Designing a minibinder against a DUF6985 domain-containing protein

The target, a DUF6985 domain-containing protein from Actinomycetota, or possibly one domain of it: MTEKNDKRELWGRDFELPVSFVCASNEDILDSQRQARDAFLASWNEVEASKDAIARYCLNRDGDLIGDSITNIFKYVIPTDIFVLRNTDVHEVALMCNYRYDPEHGLAAVFENERLKKIIPQDEL

The starting binder, 71 residues long: MTERKAEFYRQVRLLRRYIKYEIRNGKMNAEEIEEKVKEFAKKYATDDAEKEVADRVLRELKELAKEVKKQ

Co-folded model of the target and the binder:
């Protein structure tokens, strides 16, 4: 199930990032997923702060194509969606992004309890 | 890359995640997987390279379905 989201600034640019709740066709959204969505959006400063870690991921992976630094993250990474996983033990929410050098898999910045945990290709999520 | 190609790959990633989740929950069989991926390719794949991506995704998902059934 996907819901629209209000316009929100991220890294200096406005986005209307849809929120998708992971569920099978016969499942309902869990209350824990709704709580994780609310907490993620309420802690937007943590999502803003993930920019440097995402840039570091890109440089570690593709520095030979990028160079030594990234001044405009949007040249390489475009946020597209917010995914709320079905983890009932922690708030597990991913910022899903297009990635210039891996269009097929993109990247996901995975947050646990409103703190960035890892950055991985989306097929590993 | 063009905006249209970026959208194609975004839609591929969404499809893979949805179908993987359905497979792992026992909600989609091989015939349904094939139908969904072919509908996707008809709607979104506009050239041979994109059709090849869709074909590769279909093979991946059918393999996953076999692995899940063995569990």
């Amino acid at each position: 199930m996907t819901e629209k989201n209000d316009k929100r600034e991220l890294w200096g640019r406005d986005f209307e990032l849809p929120v998708s709740f992971v569920c099978a066709s016969n499942e309902d959204i869990l209350d824990s997923q709704r709580q994780a969505r609310d907490a993620f959006l309420a802690s937007w400063n943590e999502v803003e702060a993930s920019k440097d870690a995402i840039a570091r991921y890109c440089l570690n992976r593709d520095g030979d194509l990028i160079g030594d630094s990234i001044t405009n993250i949007f040249k390489y990474v475009i946020p597209t969606d917010i995914f709320v996983l079905r983890n009932t033990d922690v708030h597990e929410v991913a910022l899903m992004c297009n990635y210039r050098y891996d269009p097929e898999h993109g990247l996901a910045a995975v947050f646990e309890n409103e703190r960035l945990k890892k950055i991985i290709p989306q097929d590993e999520l | 890359m063009t905006e249209r190609k970026a959208e194609f790959y975004r839609q591929v990633r969404l499809l893979r995640r949805y179908i993987k989740y359905e497979i792992r929950n026992g909600k989609m069989n091989a015939e349904e997987i094939e139908e969904k991926v072919k509908e996707f390719a008809k709607k979104y794949a506009t050239d041979d390279a994109e059709k090849e991506v869709a074909d590769r995704v279909l093979r991946e998902l059918k393999e996953l379905a076999k692995e899940v059934k063995k569990q």

The site on the target combines strand residues, including Asp81, Phe83 and Asn98, with a loop from Pro103 to Gly106, the chain's end from Gln122 to Leu125, and a patch around Ala24. The binder meets it mainly through helix 1, with help from helix 3. All structures and outcomes here are model predictions, and experiments might show something different.

Substitutions are always in the binder, and target residues are marked as such. Each variant is built from and compared with the reference, the best design so far.

Problem: On helix 1, Arg13 lies along target residues 104 to 106 and hydrogen-bonds to target Asn98, Gln122 and the Pro103 backbone. Lys20 grazes target Asp123. What follows from p.Arg13Leu with p.Lys20Asn?

Solution: The modelled interaction gets weaker. Leu13 touches target His105 and Gln122, while Asn20 has no steady partner. Losing arginine's hydrogen bonds is a plausible cause, though the two substitutions cannot be separated.

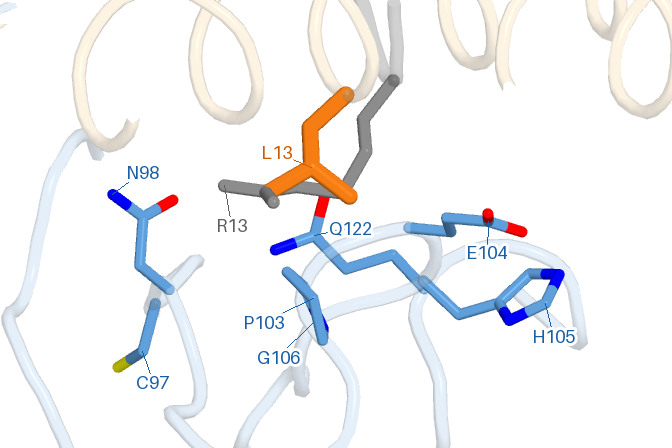
The p.Arg13Leu site, with the old side chain gray, the new one orange, and target residues including Asn98, His105 and Gln122 blue. Throughout, dashed lines are the polar contacts of just the one model drawn; the text counts only contacts that most of the models share.

Problem: Leu14, also on helix 1, rests against target Phe83. How does p.Leu14Lys fare?

Solution: The ranking is essentially unchanged, and the reference stays. Lys14 only brushes target Thr2, while binder Arg17 trades target Leu125 for Met96 and a further hydrogen bond to Gln122. That rearrangement may offset the lost packing.

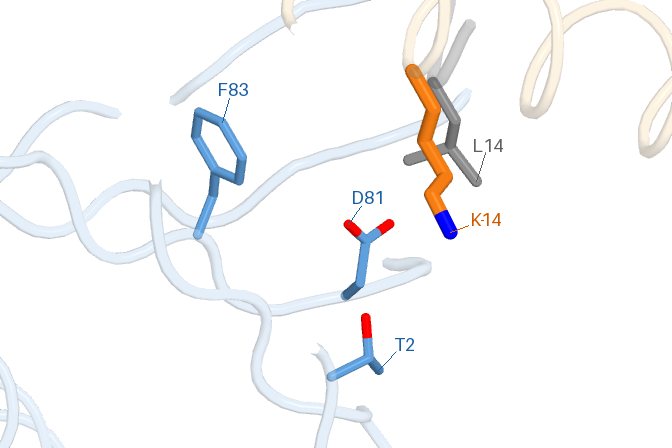
Substitution p.Leu14Lys beside target Thr2, Asp81 and Phe83.

Problem: One turn along, Arg17 lies against target Phe83 and Leu125 and hydrogen-bonds to the target backbone at Gln122 and Leu125. What does p.Arg17Thr do?

Solution: It underperforms in silico. Thr17 touches target Val22 instead, and binder Arg13 loses its bond to target Pro103. Threonine is probably too short to reach arginine's partners.

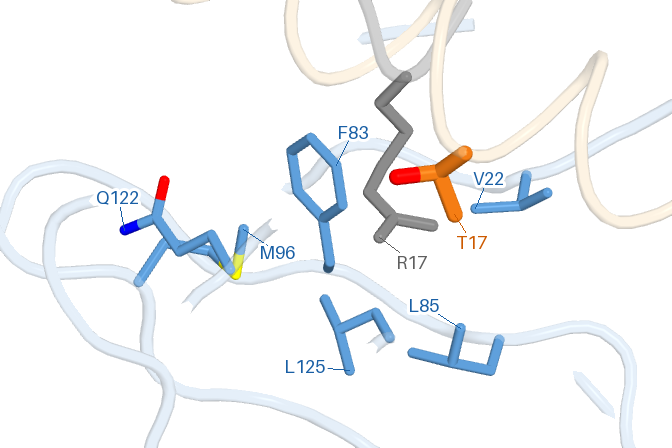
Substitution p.Arg17Thr with target Val22, Phe83, Gln122 and Leu125.

Problem: Arg13 bonds to target Asn98, Pro103 and Gln122. What happens when p.Arg13Lys supplies a different positive side chain?

Solution: The variant ranks far worse, and the calculation cannot place it on the target with confidence. Charge alone seems insufficient: arginine's flat guanidinium group can span hydrogen-bond partners that lysine's single amine may not.

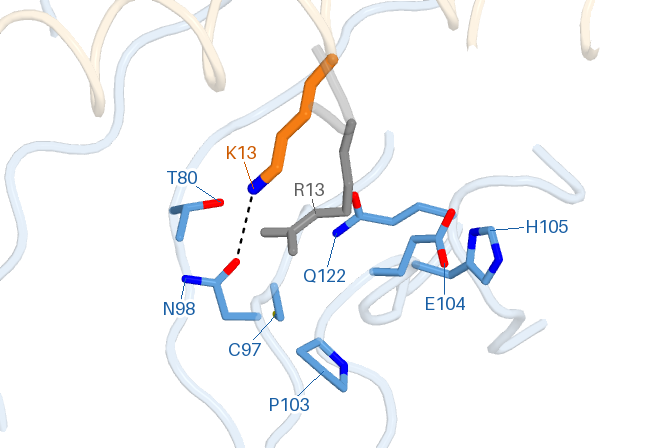
Substitution p.Arg13Lys among target Asn98, Pro103, Glu104 and Gln122.

Problem: Tyr9 on helix 1 leans on target Pro103 and Glu104. Where does p.Tyr9Leu rank?

Solution: It ranks worse. Leu9 keeps only target Pro103, and binder Arg13 loses its packing against target Asn98. A broad aromatic ring likely covers this loop better than a branched side chain.

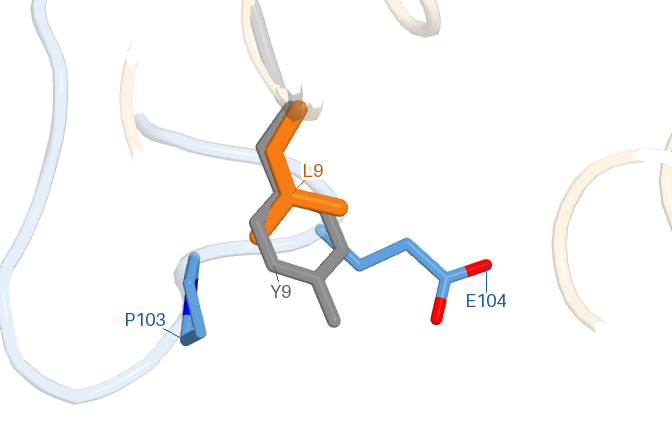
Substitution p.Tyr9Leu next to target Pro103 and Glu104.

Problem: Arg13 holds the target loop around His105, and Leu14 meets target Phe83. What comes of combining p.Arg13Lys and p.Leu14Phe?

Solution: The calculation heavily disfavors the pair. No reliable bound arrangement emerges, so contacts cannot be read. Lys13 alone behaves the same way, suggesting that it suffices for the loss.

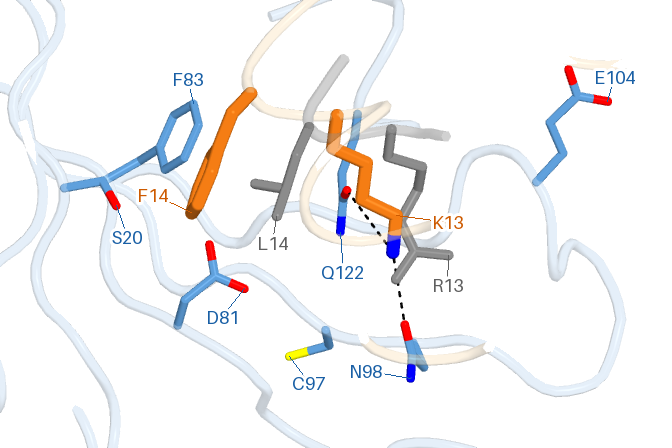
Substitutions p.Arg13Lys and p.Leu14Phe with target Phe83, Asn98, Glu104 and Gln122.

Problem: Arg16 on helix 1 makes only glancing contact with target His105. What is the effect of p.Arg16Ala?

Solution: This variant is expected to be a weaker binder. Ala16 has no lasting contact, binder Arg10 loses its salt bridge to target Asp81, and binder Arg13 loses some packing. A long, positive side chain may help position the helix near this acidic surface.

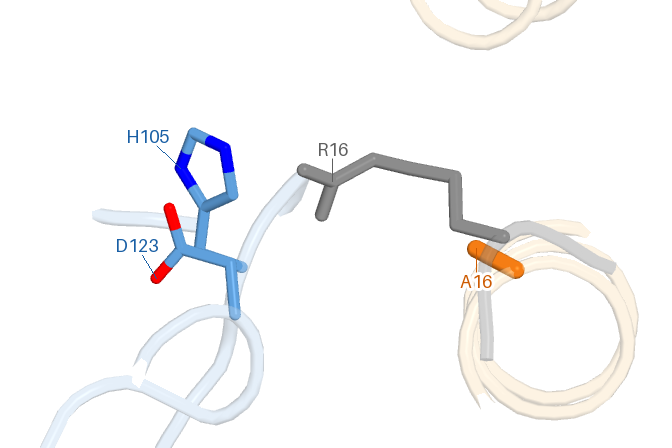
Substitution p.Arg16Ala near target His105 and Asp123.

Problem: Early in helix 1, Ala6 just reaches target Asn98. How does p.Ala6Ile compare?

Solution: It outperforms the reference in silico and takes its place. Ile6 settles against target Asn98, although binder Asn25 leaves target Ala24. The larger side chain probably fills space that alanine leaves open.

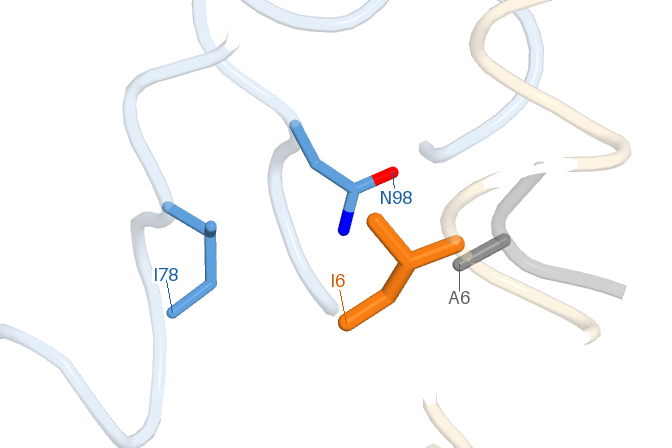
Substitution p.Ala6Ile beside target Ile78 and Asn98.

Problem: Tyr18 on helix 1 has no consistent target partner. Does removing its hydroxyl with p.Tyr18Phe matter?

Solution: The two designs rank about level, so Tyr18 stays. Phe18 also lacks a steady contact, suggesting that the hydroxyl contributes little here.

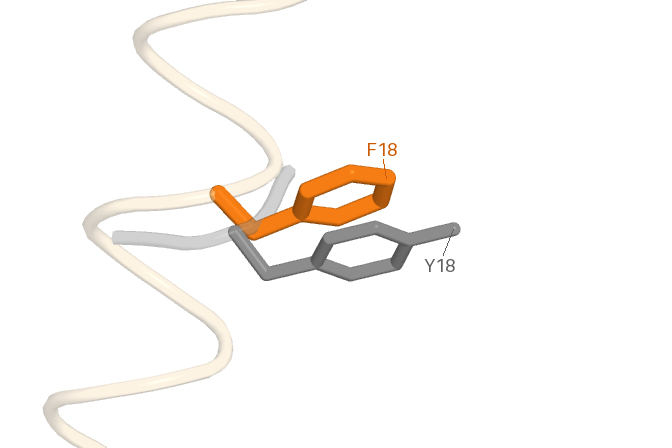
Substitution p.Tyr18Phe, with no target residue near enough to draw.

Problem: In the current reference, Arg17 sits against target Phe83 and Leu125. What does the hydrophobic substitution p.Arg17Val bring?

Solution: The modelled interaction gets much weaker. Val17 retains target Phe83 but not Leu125, and binder Ile6 separates from target Asn98. A short, branched residue may change how the whole helix sits.

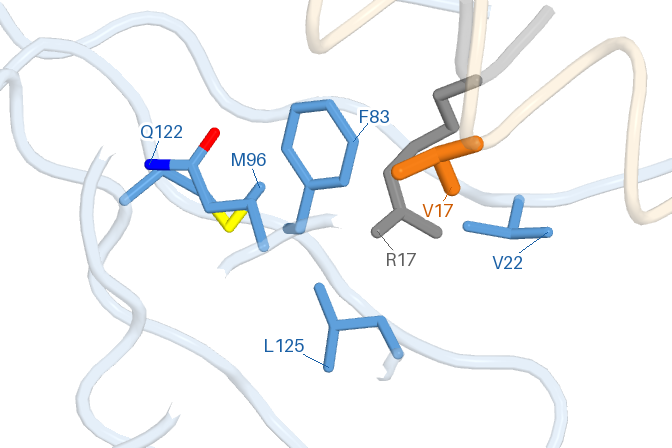
Substitution p.Arg17Val with target Phe83, Met96, Gln122 and Leu125.

Problem: From helix 3, Arg56 forms a salt bridge with target Glu104. What happens with p.Arg56His?

Solution: The calculation shows no clear preference, and Arg56 is kept. His56 hydrogen-bonds to the same glutamate, so a polar contact may serve about as well as the charge pair.

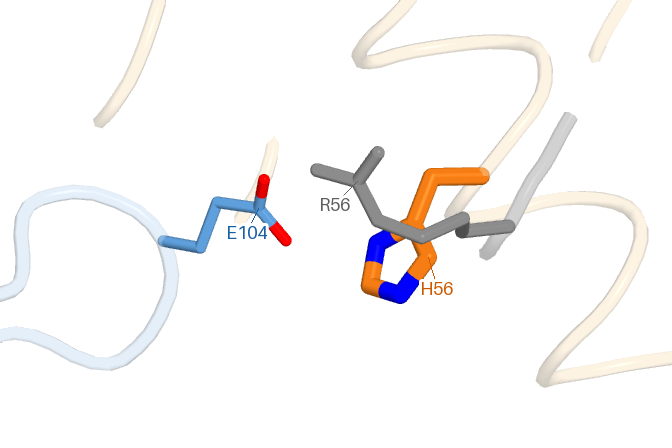
Substitution p.Arg56His facing target Glu104.

Problem: Arg16 now skims target Glu104, His105 and Asp123, while Tyr18 has no steady partner. How do p.Arg16Lys and p.Tyr18Phe fare together?

Solution: They rank about the same as the reference and are not adopted. Binder Lys16 and Lys20 both form salt bridges with target Asp123, but binder Glu60 also approaches that aspartate. Repulsion may cancel the added attraction.

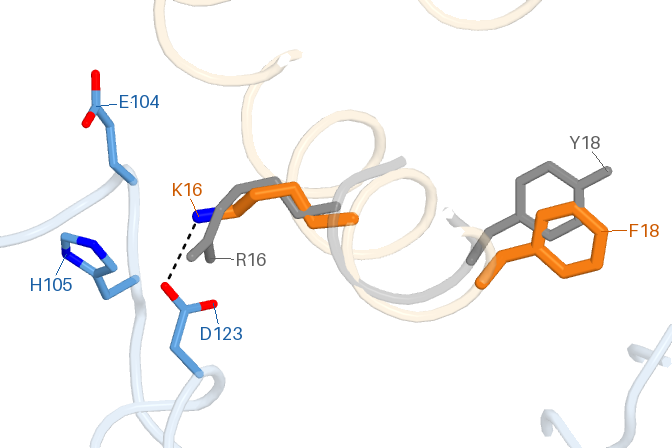
Substitutions p.Arg16Lys and p.Tyr18Phe with target Glu104, His105 and Asp123.

Problem: Arg17 contacts target Phe83 and Leu125, and Val53 on helix 3 touches target Glu104. What results from p.Arg17Val with p.Val53Thr?

Solution: The variant underperforms by a wide margin in silico. Both new residues keep those partners, so the contacts do not explain the drop. Val17 is the likelier cause, given its result alone.

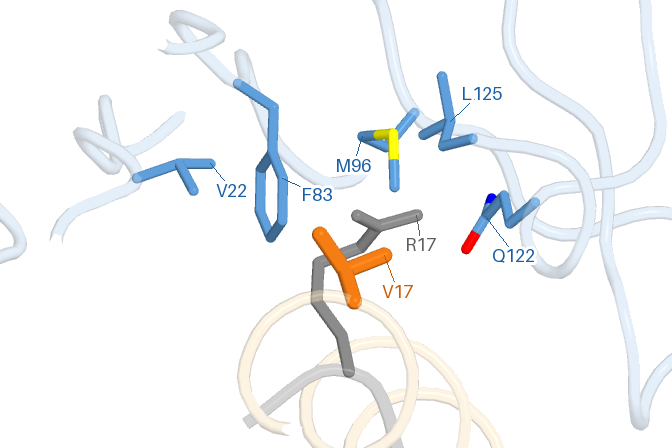
Substitution p.Arg17Val amid target Val22, Phe83, Met96 and Leu125.

Problem: With Arg17 on target Phe83 and Leu125, and Tyr18 unengaged, where do p.Arg17Val and p.Tyr18Phe land?

Solution: The pair ranks worse. Val17 touches only target Phe83, Phe18 grazes target Cys23, and binder Ile6 loses target Asn98. Every Val17 variant falls behind, which again points to the missing arginine.

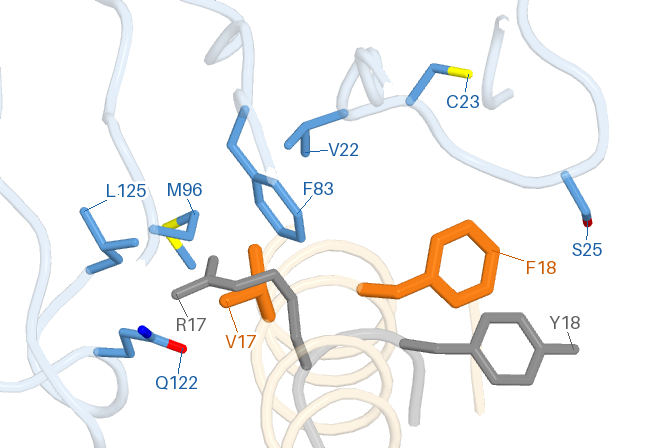
Substitutions p.Arg17Val and p.Tyr18Phe near target Cys23, Phe83 and Leu125.

Problem: Arg16 lightly touches target Glu104, His105 and Asp123, and Ala54 on helix 3 has no regular target contact. What about p.Arg16Lys with p.Ala54Met?

Solution: This pair is favored by the calculation, and both substitutions join Ile6 in the reference. Binder Lys16 and Lys20 form salt bridges to target Asp123, and Ile6 reaches target Ile78. Met54 finds no steady partner. Since the same bridges bring no gain alongside Phe18, methionine may help indirectly, perhaps through packing within the binder, but it is not tested alone.

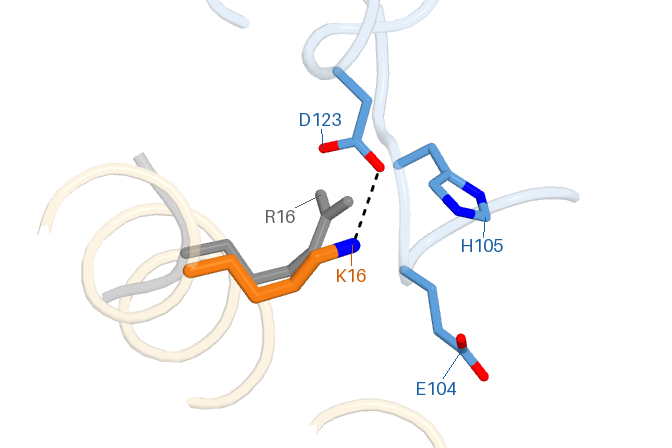
Substitution p.Arg16Lys beside target Glu104, His105 and Asp123.

Problem: Val53 rests against target Glu104. What does p.Val53Thr do by itself?

Solution: The modelled interaction gets stronger, and Thr53 is carried forward. It touches the same target glutamate, which loses contact with binder Tyr9 and now lies near binder Glu60. These contacts do not explain the gain, though a hydroxyl may suit a charged neighbor better than a methyl does.

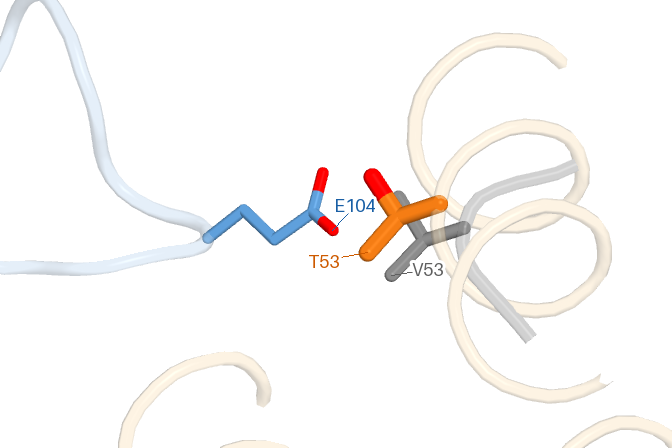
Substitution p.Val53Thr next to target Glu104.

Problem: Tyr9 now rests on target Pro103 alone. How does p.Tyr9Leu fare in this setting?

Solution: A much weaker binder is expected. Leu9 still meets the proline, but binder Arg13 loses target Gly106 and binder Thr53 loses target Glu104. The ring plausibly helps seat its neighbors against the loop.

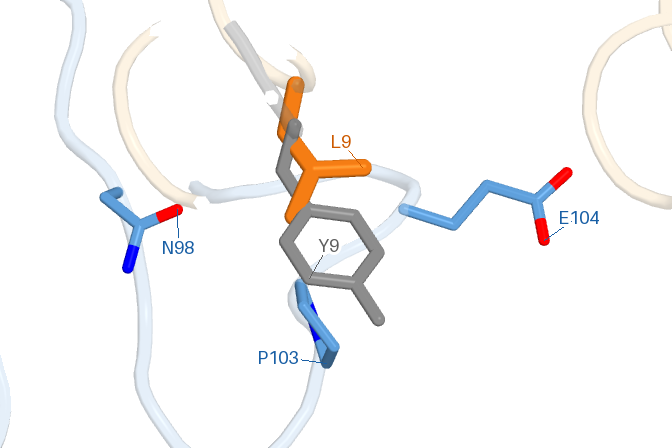
Substitution p.Tyr9Leu with target Asn98, Pro103 and Glu104.

Problem: Leu14 lies against target Phe83. What happens when p.Leu14Tyr offers that ring an aromatic partner?

Solution: The design ranks far worse. Tyr14 keeps the contact, and binder Tyr21 even gains target Val22, Cys23 and Glu27. The contacts give no clear cause, but a rigid ring may fit poorly where flexible lysine is tolerated.

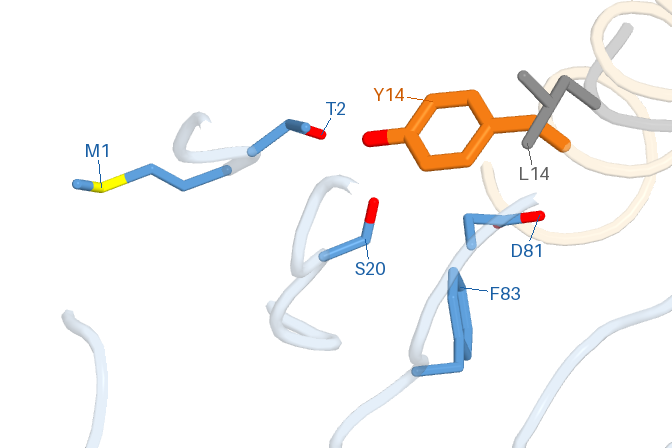
Substitution p.Leu14Tyr among target Thr2, Ser20, Asp81 and Phe83.

Problem: At the same contact between Leu14 and target Phe83, what does p.Leu14Phe give?

Solution: It is disfavored by the calculation. Phe14 still meets the target ring, and binder Arg17 gains contacts with target Gln122 and Leu125. Aromatic bulk again seems unsuitable, and tyrosine's larger penalty may reflect its extra hydroxyl.

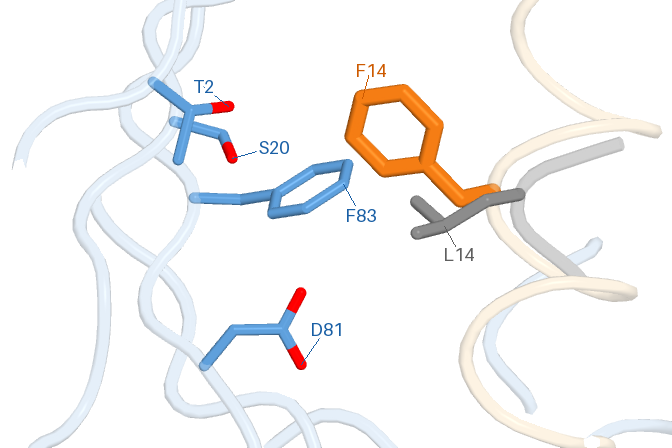
Substitution p.Leu14Phe beside target Thr2, Ser20, Asp81 and Phe83.

The best design carries p.Ala6Ile, p.Arg16Lys, p.Val53Thr and p.Ala54Met. It ranks far better than the start, with a confidently predicted interface.

Its sequence: MTERKIEFYRQVRLLKRYIKYEIRNGKMNAEEIEEKVKEFAKKYATDDAEKETMDRVLRELKELAKEVKKQ

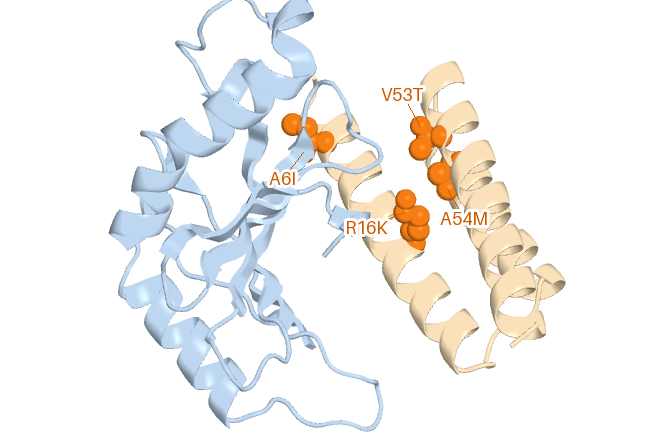
The final complex, with the target pale blue, the binder pale orange, and side chains that differ from the start as orange spheres.

What, then, does this target want? The predictions favor a first helix carrying Arg13 to hydrogen-bond with target Asn98, Gln122 and the Pro103 backbone, and Arg17 to reach across target Phe83 to the Leu125 backbone. They favor aromatic Tyr9 over target Pro103 and hydrophobic Ile6 against target Ile78 and Asn98. Binder Leu14 suits target Phe83, although lysine is tolerated. Binder Arg10 pairs with target Asp81, but is never varied.

Around target Glu104 and Asp123, the calculation prefers positive or polar binder residues: Thr53, arginine or histidine at 56, and lysine or arginine at 16, with Lys16 and Met54 favored as a pair. Binder position 18 accepts tyrosine or phenylalanine. The predictions argue against shortening Arg13 or Arg17, even with the charge preserved at 13, and against leucine at 9, alanine at 16 or an aromatic ring at 14.